A leucine near the end of a helix offers a binder both a hydrophobic side chain and an accessible backbone. It marks a largely helical site on the head-tail connector protein of Bacillus mycoides, the target of this nanobody. Nothing here has been measured: the structures and the verdicts on binding are all computed.

The target sequence, possibly a single domain, is: MKDMLLQDVKSRLRITWDDEDAQLIKTIERGKAYLQNLCGTSFSFEQEDQVKQLLIERCRYEYNNALEDFEKNFRGELQRFIIDAALKERSKNETIQRNIS

The starting nanobody is: EVQLVESGGGLVQPGGSLRLSCAASGRTSSIKTSAWFRQAPGQEREFVAGILSSGILTLYADSVRGRFTNSRDNSKNTLYLQMNSLRAEDTAVYYCAASETSTLAATLYPEALDYWGQGTLVTVSS

A model of the two together, with the target as the first chain:
Amino acid sequence: MKDMLLQDVKSRLRITWDDEDAQLIKTIERGKAYLQNLCGTSFSFEQEDQVKQLLIERCRYEYNNALEDFEKNFRGELQRFIIDAALKERSKNETIQRNIS
Amino acid sequence: EVQLVESGGGLVQPGGSLRLSCAASGRTSSIKTSAWFRQAPGQEREFVAGILSSGILTLYADSVRGRFTNSRDNSKNTLYLQMNSLRAEDTAVYYCAASETSTLAATLYPEALDYWGQGTLVTVSS
């Protein structure tokens, strides 16, 4: 799980060396926390989906000392991601409320 | 304790512009997210915009995207809503709200916001 995501990030960055792996793992964990905190929910990051793409791109921006540009450049994608995640969570809550008296 | 006070509401013609302000006081350093909501008579409060305290990442309701700009001046503890190309359906009492959580998605839900202003009326009428 962690190894696959680390390899995906390294592939995106075209990194073939291992001596930055500890730093990249921390970058990944910060990215996971960032995305989960924005939405107030947890993700596995195992699926080839929007949240995994956003994580990988955030890692790329941080690695290249450009993190301050990530939110600006991905503003539309982040808005869509956050709204979609919130709507999915609300739909689950409404189903649960309907099924529980 | 945080207090929020909205200002800048008024009467404006369709197509016009208006800028709302929300001044925060008290424990303002605890605020992590802020939002604008609006409420027309007989309707529930409707999400308009949300913003992180950093001022960079914002969310907008589809009905206002491209016309409204949510921004923040942290040196003045003030949240702004620039409203352009106003329409009659924008008529509402506009509320400023804030939360101590950094969960931007929570700004979509009125029940998740900790602090509320008393509102400022915006009327768009020809």

Numbering is sequential along each chain. That leucine, target Leu38, forms backbone hydrogen bonds with Leu104 and Ala105 of the binder's CDR3, while CDR2 lies against target Glu71, Arg75, Leu78 and Gln79. Each mutant is compared with the template, the best design so far.

Leu52→Thr and Leu57→Tyr in CDR2, with Thr103→Arg in CDR3, versus the template: predicted to be far weaker. In the template, Leu52 grazes target Leu38, Leu57 nestles among Leu38, Arg75 and Leu78, and Thr103 hydrogen-bonds to the Asn37 backbone. The mutant cannot be placed reliably. The larger side chains may crowd the interface, but none can be blamed individually.

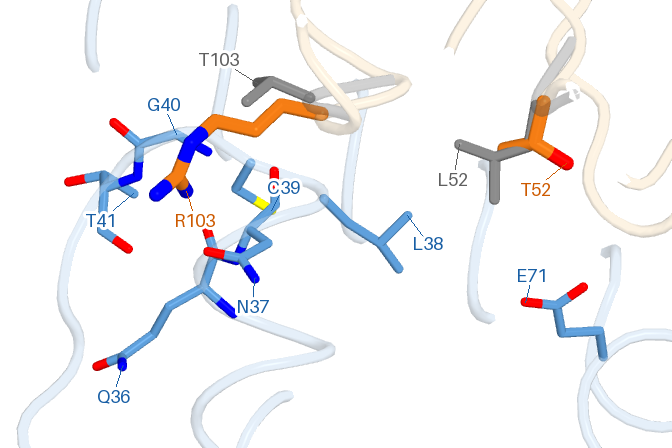
Thr103→Arg and Leu52→Thr near target Asn37, Leu38 and Glu71, overlaid on the template pose, with old side chains gray, new ones orange and target residues blue. These views use one predicted model apiece and draw its polar contacts as dashes; the text follows the consensus of the predictions, so the two can differ.

The bottom line on Tyr109→Arg, in CDR3, is essentially unchanged predicted binding. The tyrosine rests against target Ala86 and Arg90 and hydrogen-bonds to the Ala86 backbone, whereas arginine only brushes Arg90. Binder Glu111 loses its salt bridge to Arg90, but Ser102 gains a hydrogen bond to target Asn37 and Leu59 reaches Ile83. Gains may offset losses, and the template stays.

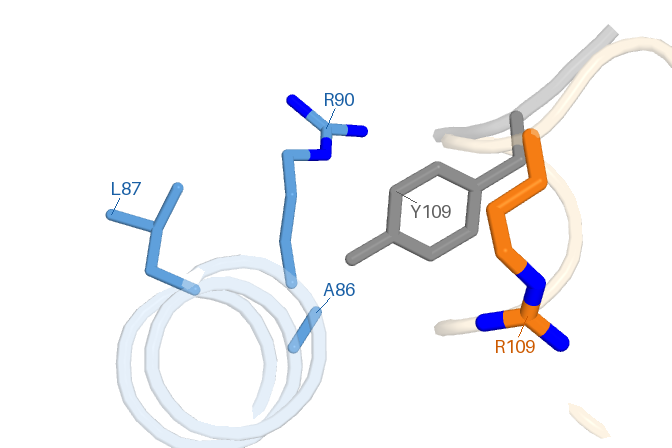
Tyr109→Arg beside target Ala86, Leu87 and Arg90.

Carrying Leu57→Asp and Thr103→Tyr, the nanobody is probably a much weaker binder than the template. No dependable pose emerges. Aspartate would put a charge between the target's leucines, and tyrosine a ring where threonine fits against Cys39; either could be costly.

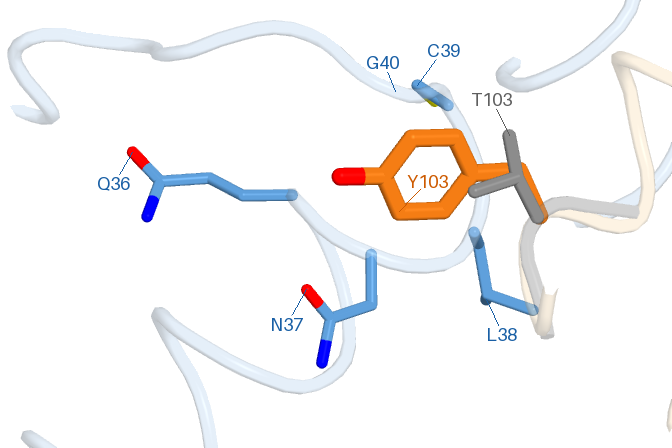
Thr103→Tyr near target Asn37, Leu38 and Cys39, overlaid on the template pose.

Against the template, the Leu57→Gly mutant loses heavily on predicted affinity. Removing this side chain alone leaves the complex undefined, suggesting that its fit among target Leu38, Leu78 and the aliphatic stem of Arg75 anchors CDR2.

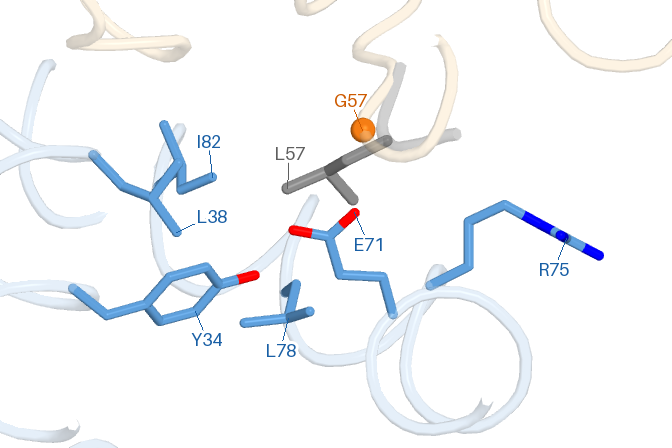
Leu57→Gly among target Leu38, Arg75 and Leu78, overlaid on the template pose.

Leu52→Asn, with Ser102→Asp and Thr103→Asn in CDR3, is predicted to bind more strongly than the template. The new side chains make only light contact: Asn52 turns from target Leu38 toward Glu71, Asp102 stays near Asn37, and Asn103 skims Asn37 through Gly40 without threonine's hydrogen bond. The clearer gains are in CDR2, where Ser54 hydrogen-bonds to target Glu71, and the backbones of Ile56 and Thr58 to Arg75 and Gln79. Binder Tyr60 and Leu108 lose contacts, so the nanobody seems to reseat itself. No substitution can take sole credit, and all three enter the template.

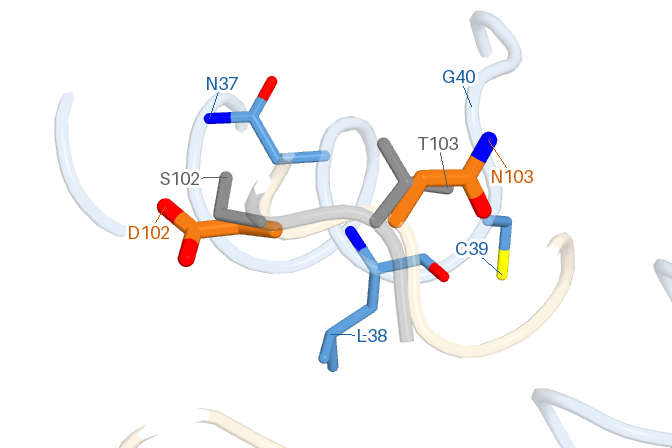
Thr103→Asn and Ser102→Asp beside target Asn37, Leu38, Cys39 and Gly40.

For Leu57→Asn, the computed verdict is much poorer binding. The leucine, which now also touches target Glu71, gives way to a residue of similar size, yet no trustworthy pose remains. A polar amide is presumably a poor substitute in this hydrophobic niche.

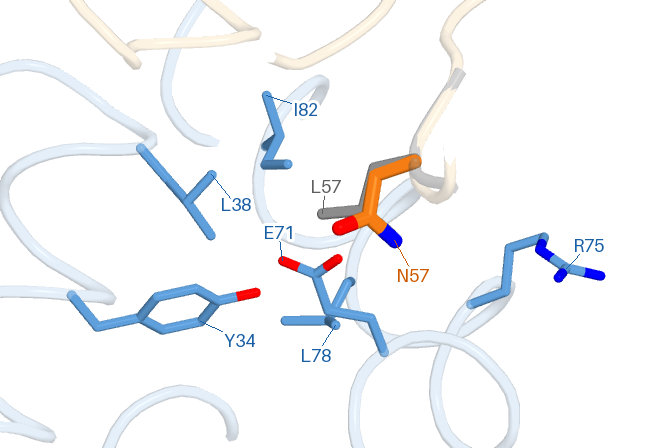
Leu57→Asn among target Leu38, Glu71, Arg75 and Leu78, overlaid on the template pose.

Carrying Tyr109→Arg on the present template, the nanobody is probably a stronger binder. Tyrosine's interactions with target Ala86 and Arg90 disappear and arginine finds no lasting partner, so the contacts do not explain the gain. The same substitution was neutral earlier, which suggests that its effect depends on the surrounding sequence. Arg109 is kept.

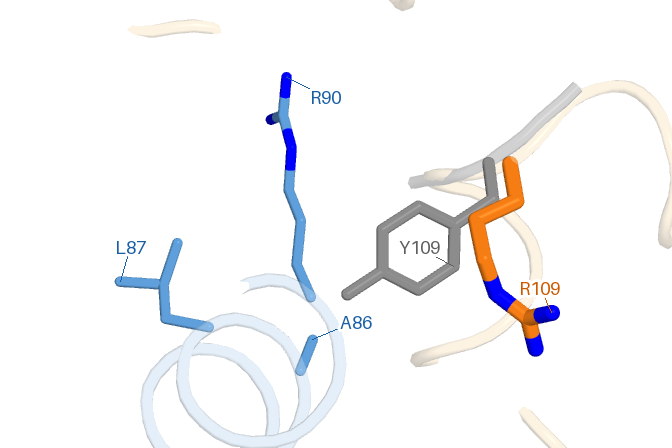
Tyr109→Arg near target Ala86, Leu87 and Arg90.

The mutant combining Ser54→Arg and Thr58→Val in CDR2 with Ala105→Thr in CDR3 falls far behind the template on predicted affinity. Arg54 trades serine's hydrogen bond to target Glu71 for a salt bridge, but comes close to the like charge of Lys72. Val58 retains only the backbone bond to Gln79. Thr105 adds hydrogen bonds to the Leu38 and Cys39 backbones and touches Ala86. Repulsion or crowding may outweigh these additions, though the causes cannot be separated.

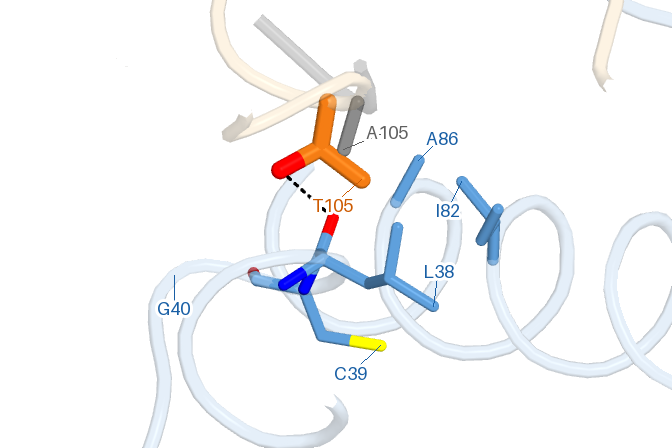
Ala105→Thr among target Leu38, Cys39, Ile82 and Ala86.

Leu57→Tyr, Leu104→Asp and Ala105→Glu versus the template: far weaker by prediction. The mutant has no convincing placement. Besides altering the CDR2 anchor, it puts carboxylates where Leu104 meets target Ile82 and Ala105 meets Cys39, and burying charge against such surfaces is usually expensive.

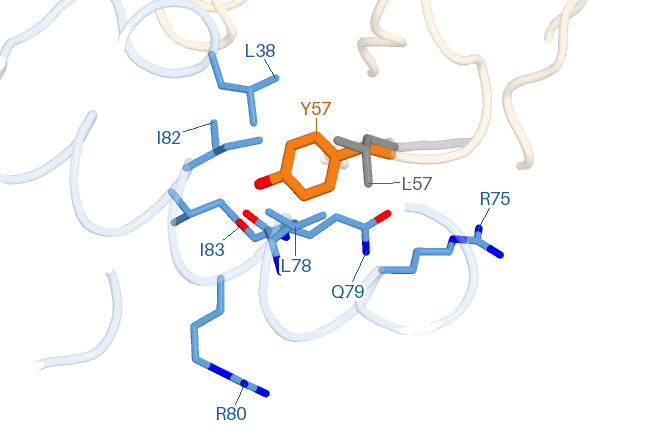
Leu57→Tyr near target Leu38, Arg75, Leu78 and Gln79, overlaid on the template pose.

The upshot of Leu57→Thr is much poorer modelled binding. Again the pose is unresolved. Threonine is shorter, more polar and branched close to the backbone, and probably cannot fill the space between target Leu38 and Leu78.

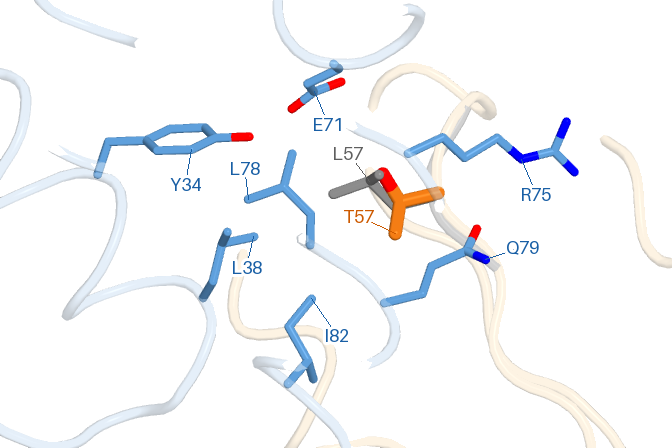
Leu57→Thr among target Leu38, Arg75 and Leu78, overlaid on the template pose.

With Ile56→Gly in CDR2, the nanobody probably binds much more weakly than the template. Isoleucine lies across target Glu71 and Lys72 while its backbone bonds to Arg75; glycine leaves only faint contact with Glu71 and Arg75. The side chain likely both covers the stems of these charged residues and steadies the loop.

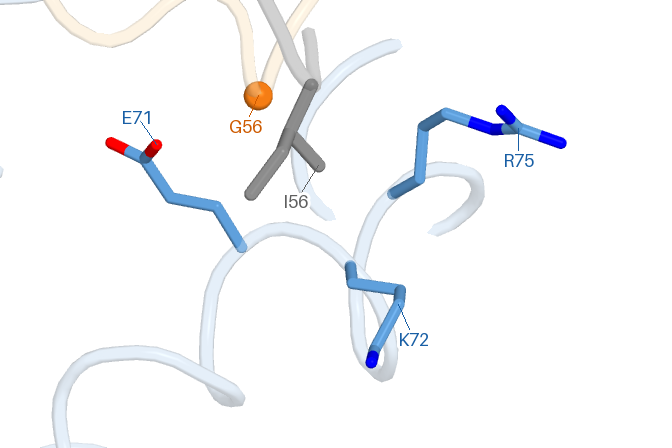
Ile56→Gly opposite target Glu71, Lys72 and Arg75.

Against the template, Asn52→Lys with Asn103→Ser loses by a wide margin on computed affinity. Asn52 by now hydrogen-bonds to target Glu71, but lysine, despite its complementary charge, settles against Leu38 instead. Ser103 turns a loose contact into a hydrogen bond to the Leu38 backbone. Losing the Glu71 bond is a plausible cause, though it is not tested alone.

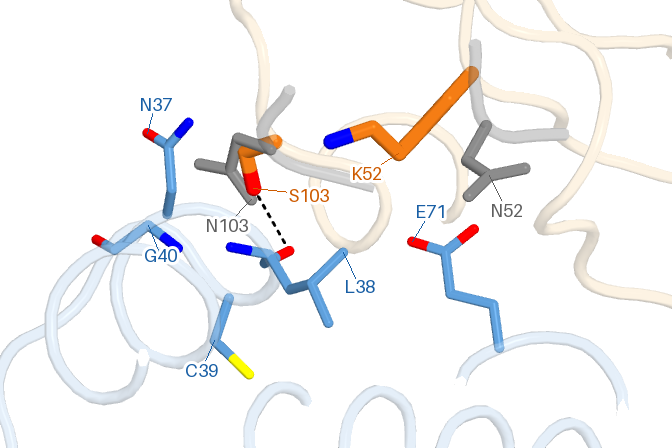
Asn103→Ser and Asn52→Lys near target Asn37, Leu38 and Glu71.

Thr58→Val, paired with Ala106→Gly in CDR3, comes out stronger than the template in prediction. Valine gives up threonine's side-chain hydrogen bond to target Gln79 but keeps the backbone one, so the hydroxyl appears dispensable. Neither residue at 106 holds a contact with the target. Binder Asp102 and Asn103 close in on Asn37 and Gly40, while Leu59 leaves Ile82. Glycine may let CDR3 settle, but the credit belongs to the pair, and both are carried forward.

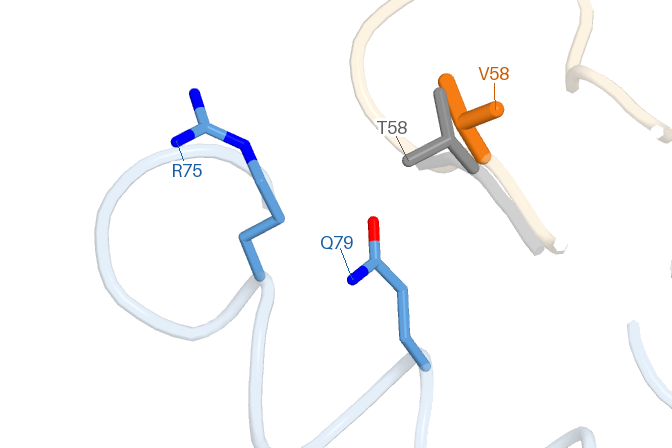
Thr58→Val beside target Arg75 and Gln79.

The bottom line on Ala112→Gly, in CDR3, is that predicted binding is about the same. Neither residue engages the target, and the loss of binder Asp102's contact with target Asn37 seems to matter little. The template keeps alanine.

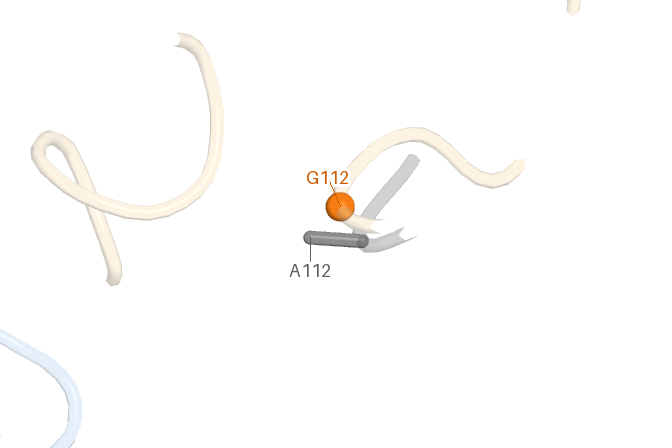
Ala112→Gly, with no target residue close enough to be drawn.

Carrying Ser54→Lys and Ile56→Tyr, the nanobody is probably a far weaker binder than the template. Lysine only grazes target Glu71, where serine makes a hydrogen bond. Tyrosine keeps the Glu71 contact and the backbone bond to Arg75 but loses Lys72. Either change could disturb the close fit of CDR2.

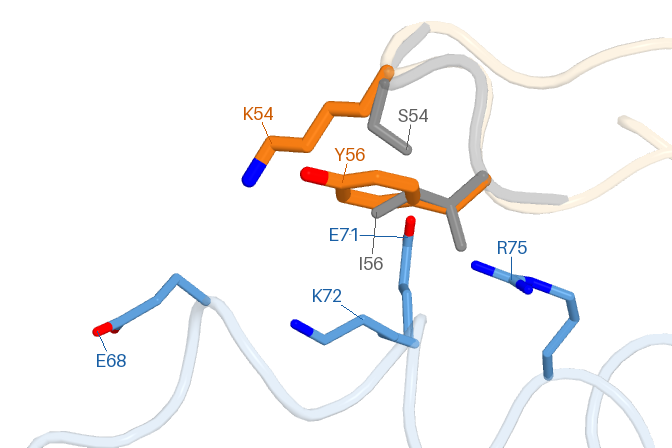
Ile56→Tyr and Ser54→Lys opposite target Glu68, Glu71, Lys72 and Arg75.

Against the template, the Leu108→Tyr mutant in CDR3 roughly ties on predicted affinity. Leucine scarcely reaches target Ala86 and Arg90; tyrosine leans on both and hydrogen-bonds to the Arg90 backbone, while binder Leu59 shifts from Gln79 to Ile82. Extra contact at this edge apparently buys little, and leucine stays.

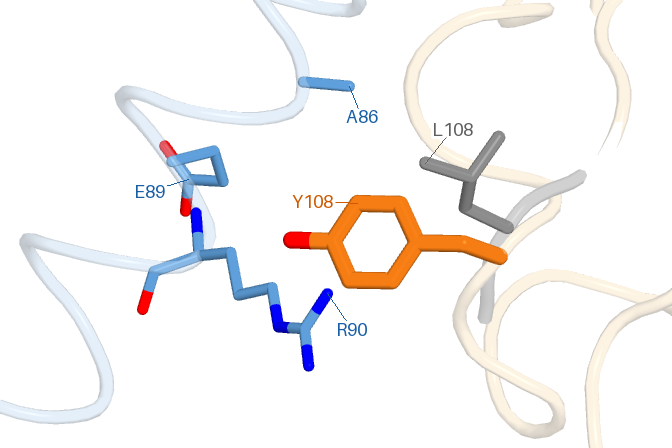
Leu108→Tyr beside target Ala86, Glu89 and Arg90.

The best design overall carries Leu52→Asn, Thr58→Val, Ser102→Asp, Thr103→Asn, Ala106→Gly and Tyr109→Arg. It has a confidently modelled interface and is predicted to bind far better than the starting nanobody.

Its sequence is: EVQLVESGGGLVQPGGSLRLSCAASGRTSSIKTSAWFRQAPGQEREFVAGINSSGILVLYADSVRGRFTNSRDNSKNTLYLQMNSLRAEDTAVYYCAASETDNLAGTLRPEALDYWGQGTLVTVSS

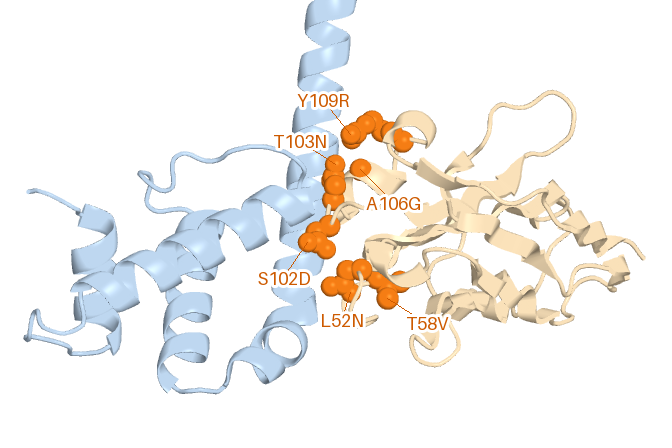
The whole final complex, with the target pale blue, the binder pale orange and side chains that differ from the start as orange spheres.

For this target, the predictions favor above all a leucine at binder position 57, seated among target Leu38, Arg75 and Leu78; glycine, asparagine and threonine each undo the modelled complex. Beside it, they favor isoleucine at 56 over Glu71 and Lys72, and compact, neutral hydrogen-bond donors, Asn52 and Ser54, facing Glu71. Val58 bonds to Gln79 through its backbone, and Leu59 covers Gln79 and Ile83.

In CDR3, the favored arrangement has the backbones of binder Asn103, Leu104 and Ala105 bonded to target Asn37 and Leu38, with Asp102 alongside, a hydrophobic side chain at 104 against Ile82 and a small one at 105 against Cys39 and Ala86. Arginine is preferred at 109 in this setting, though direct contact with Arg90 seems optional. Long basic residues at 52 or 54, bulky ones at 103 and acids at 104 and 105 are best avoided, with the caution that each appears only alongside other substitutions.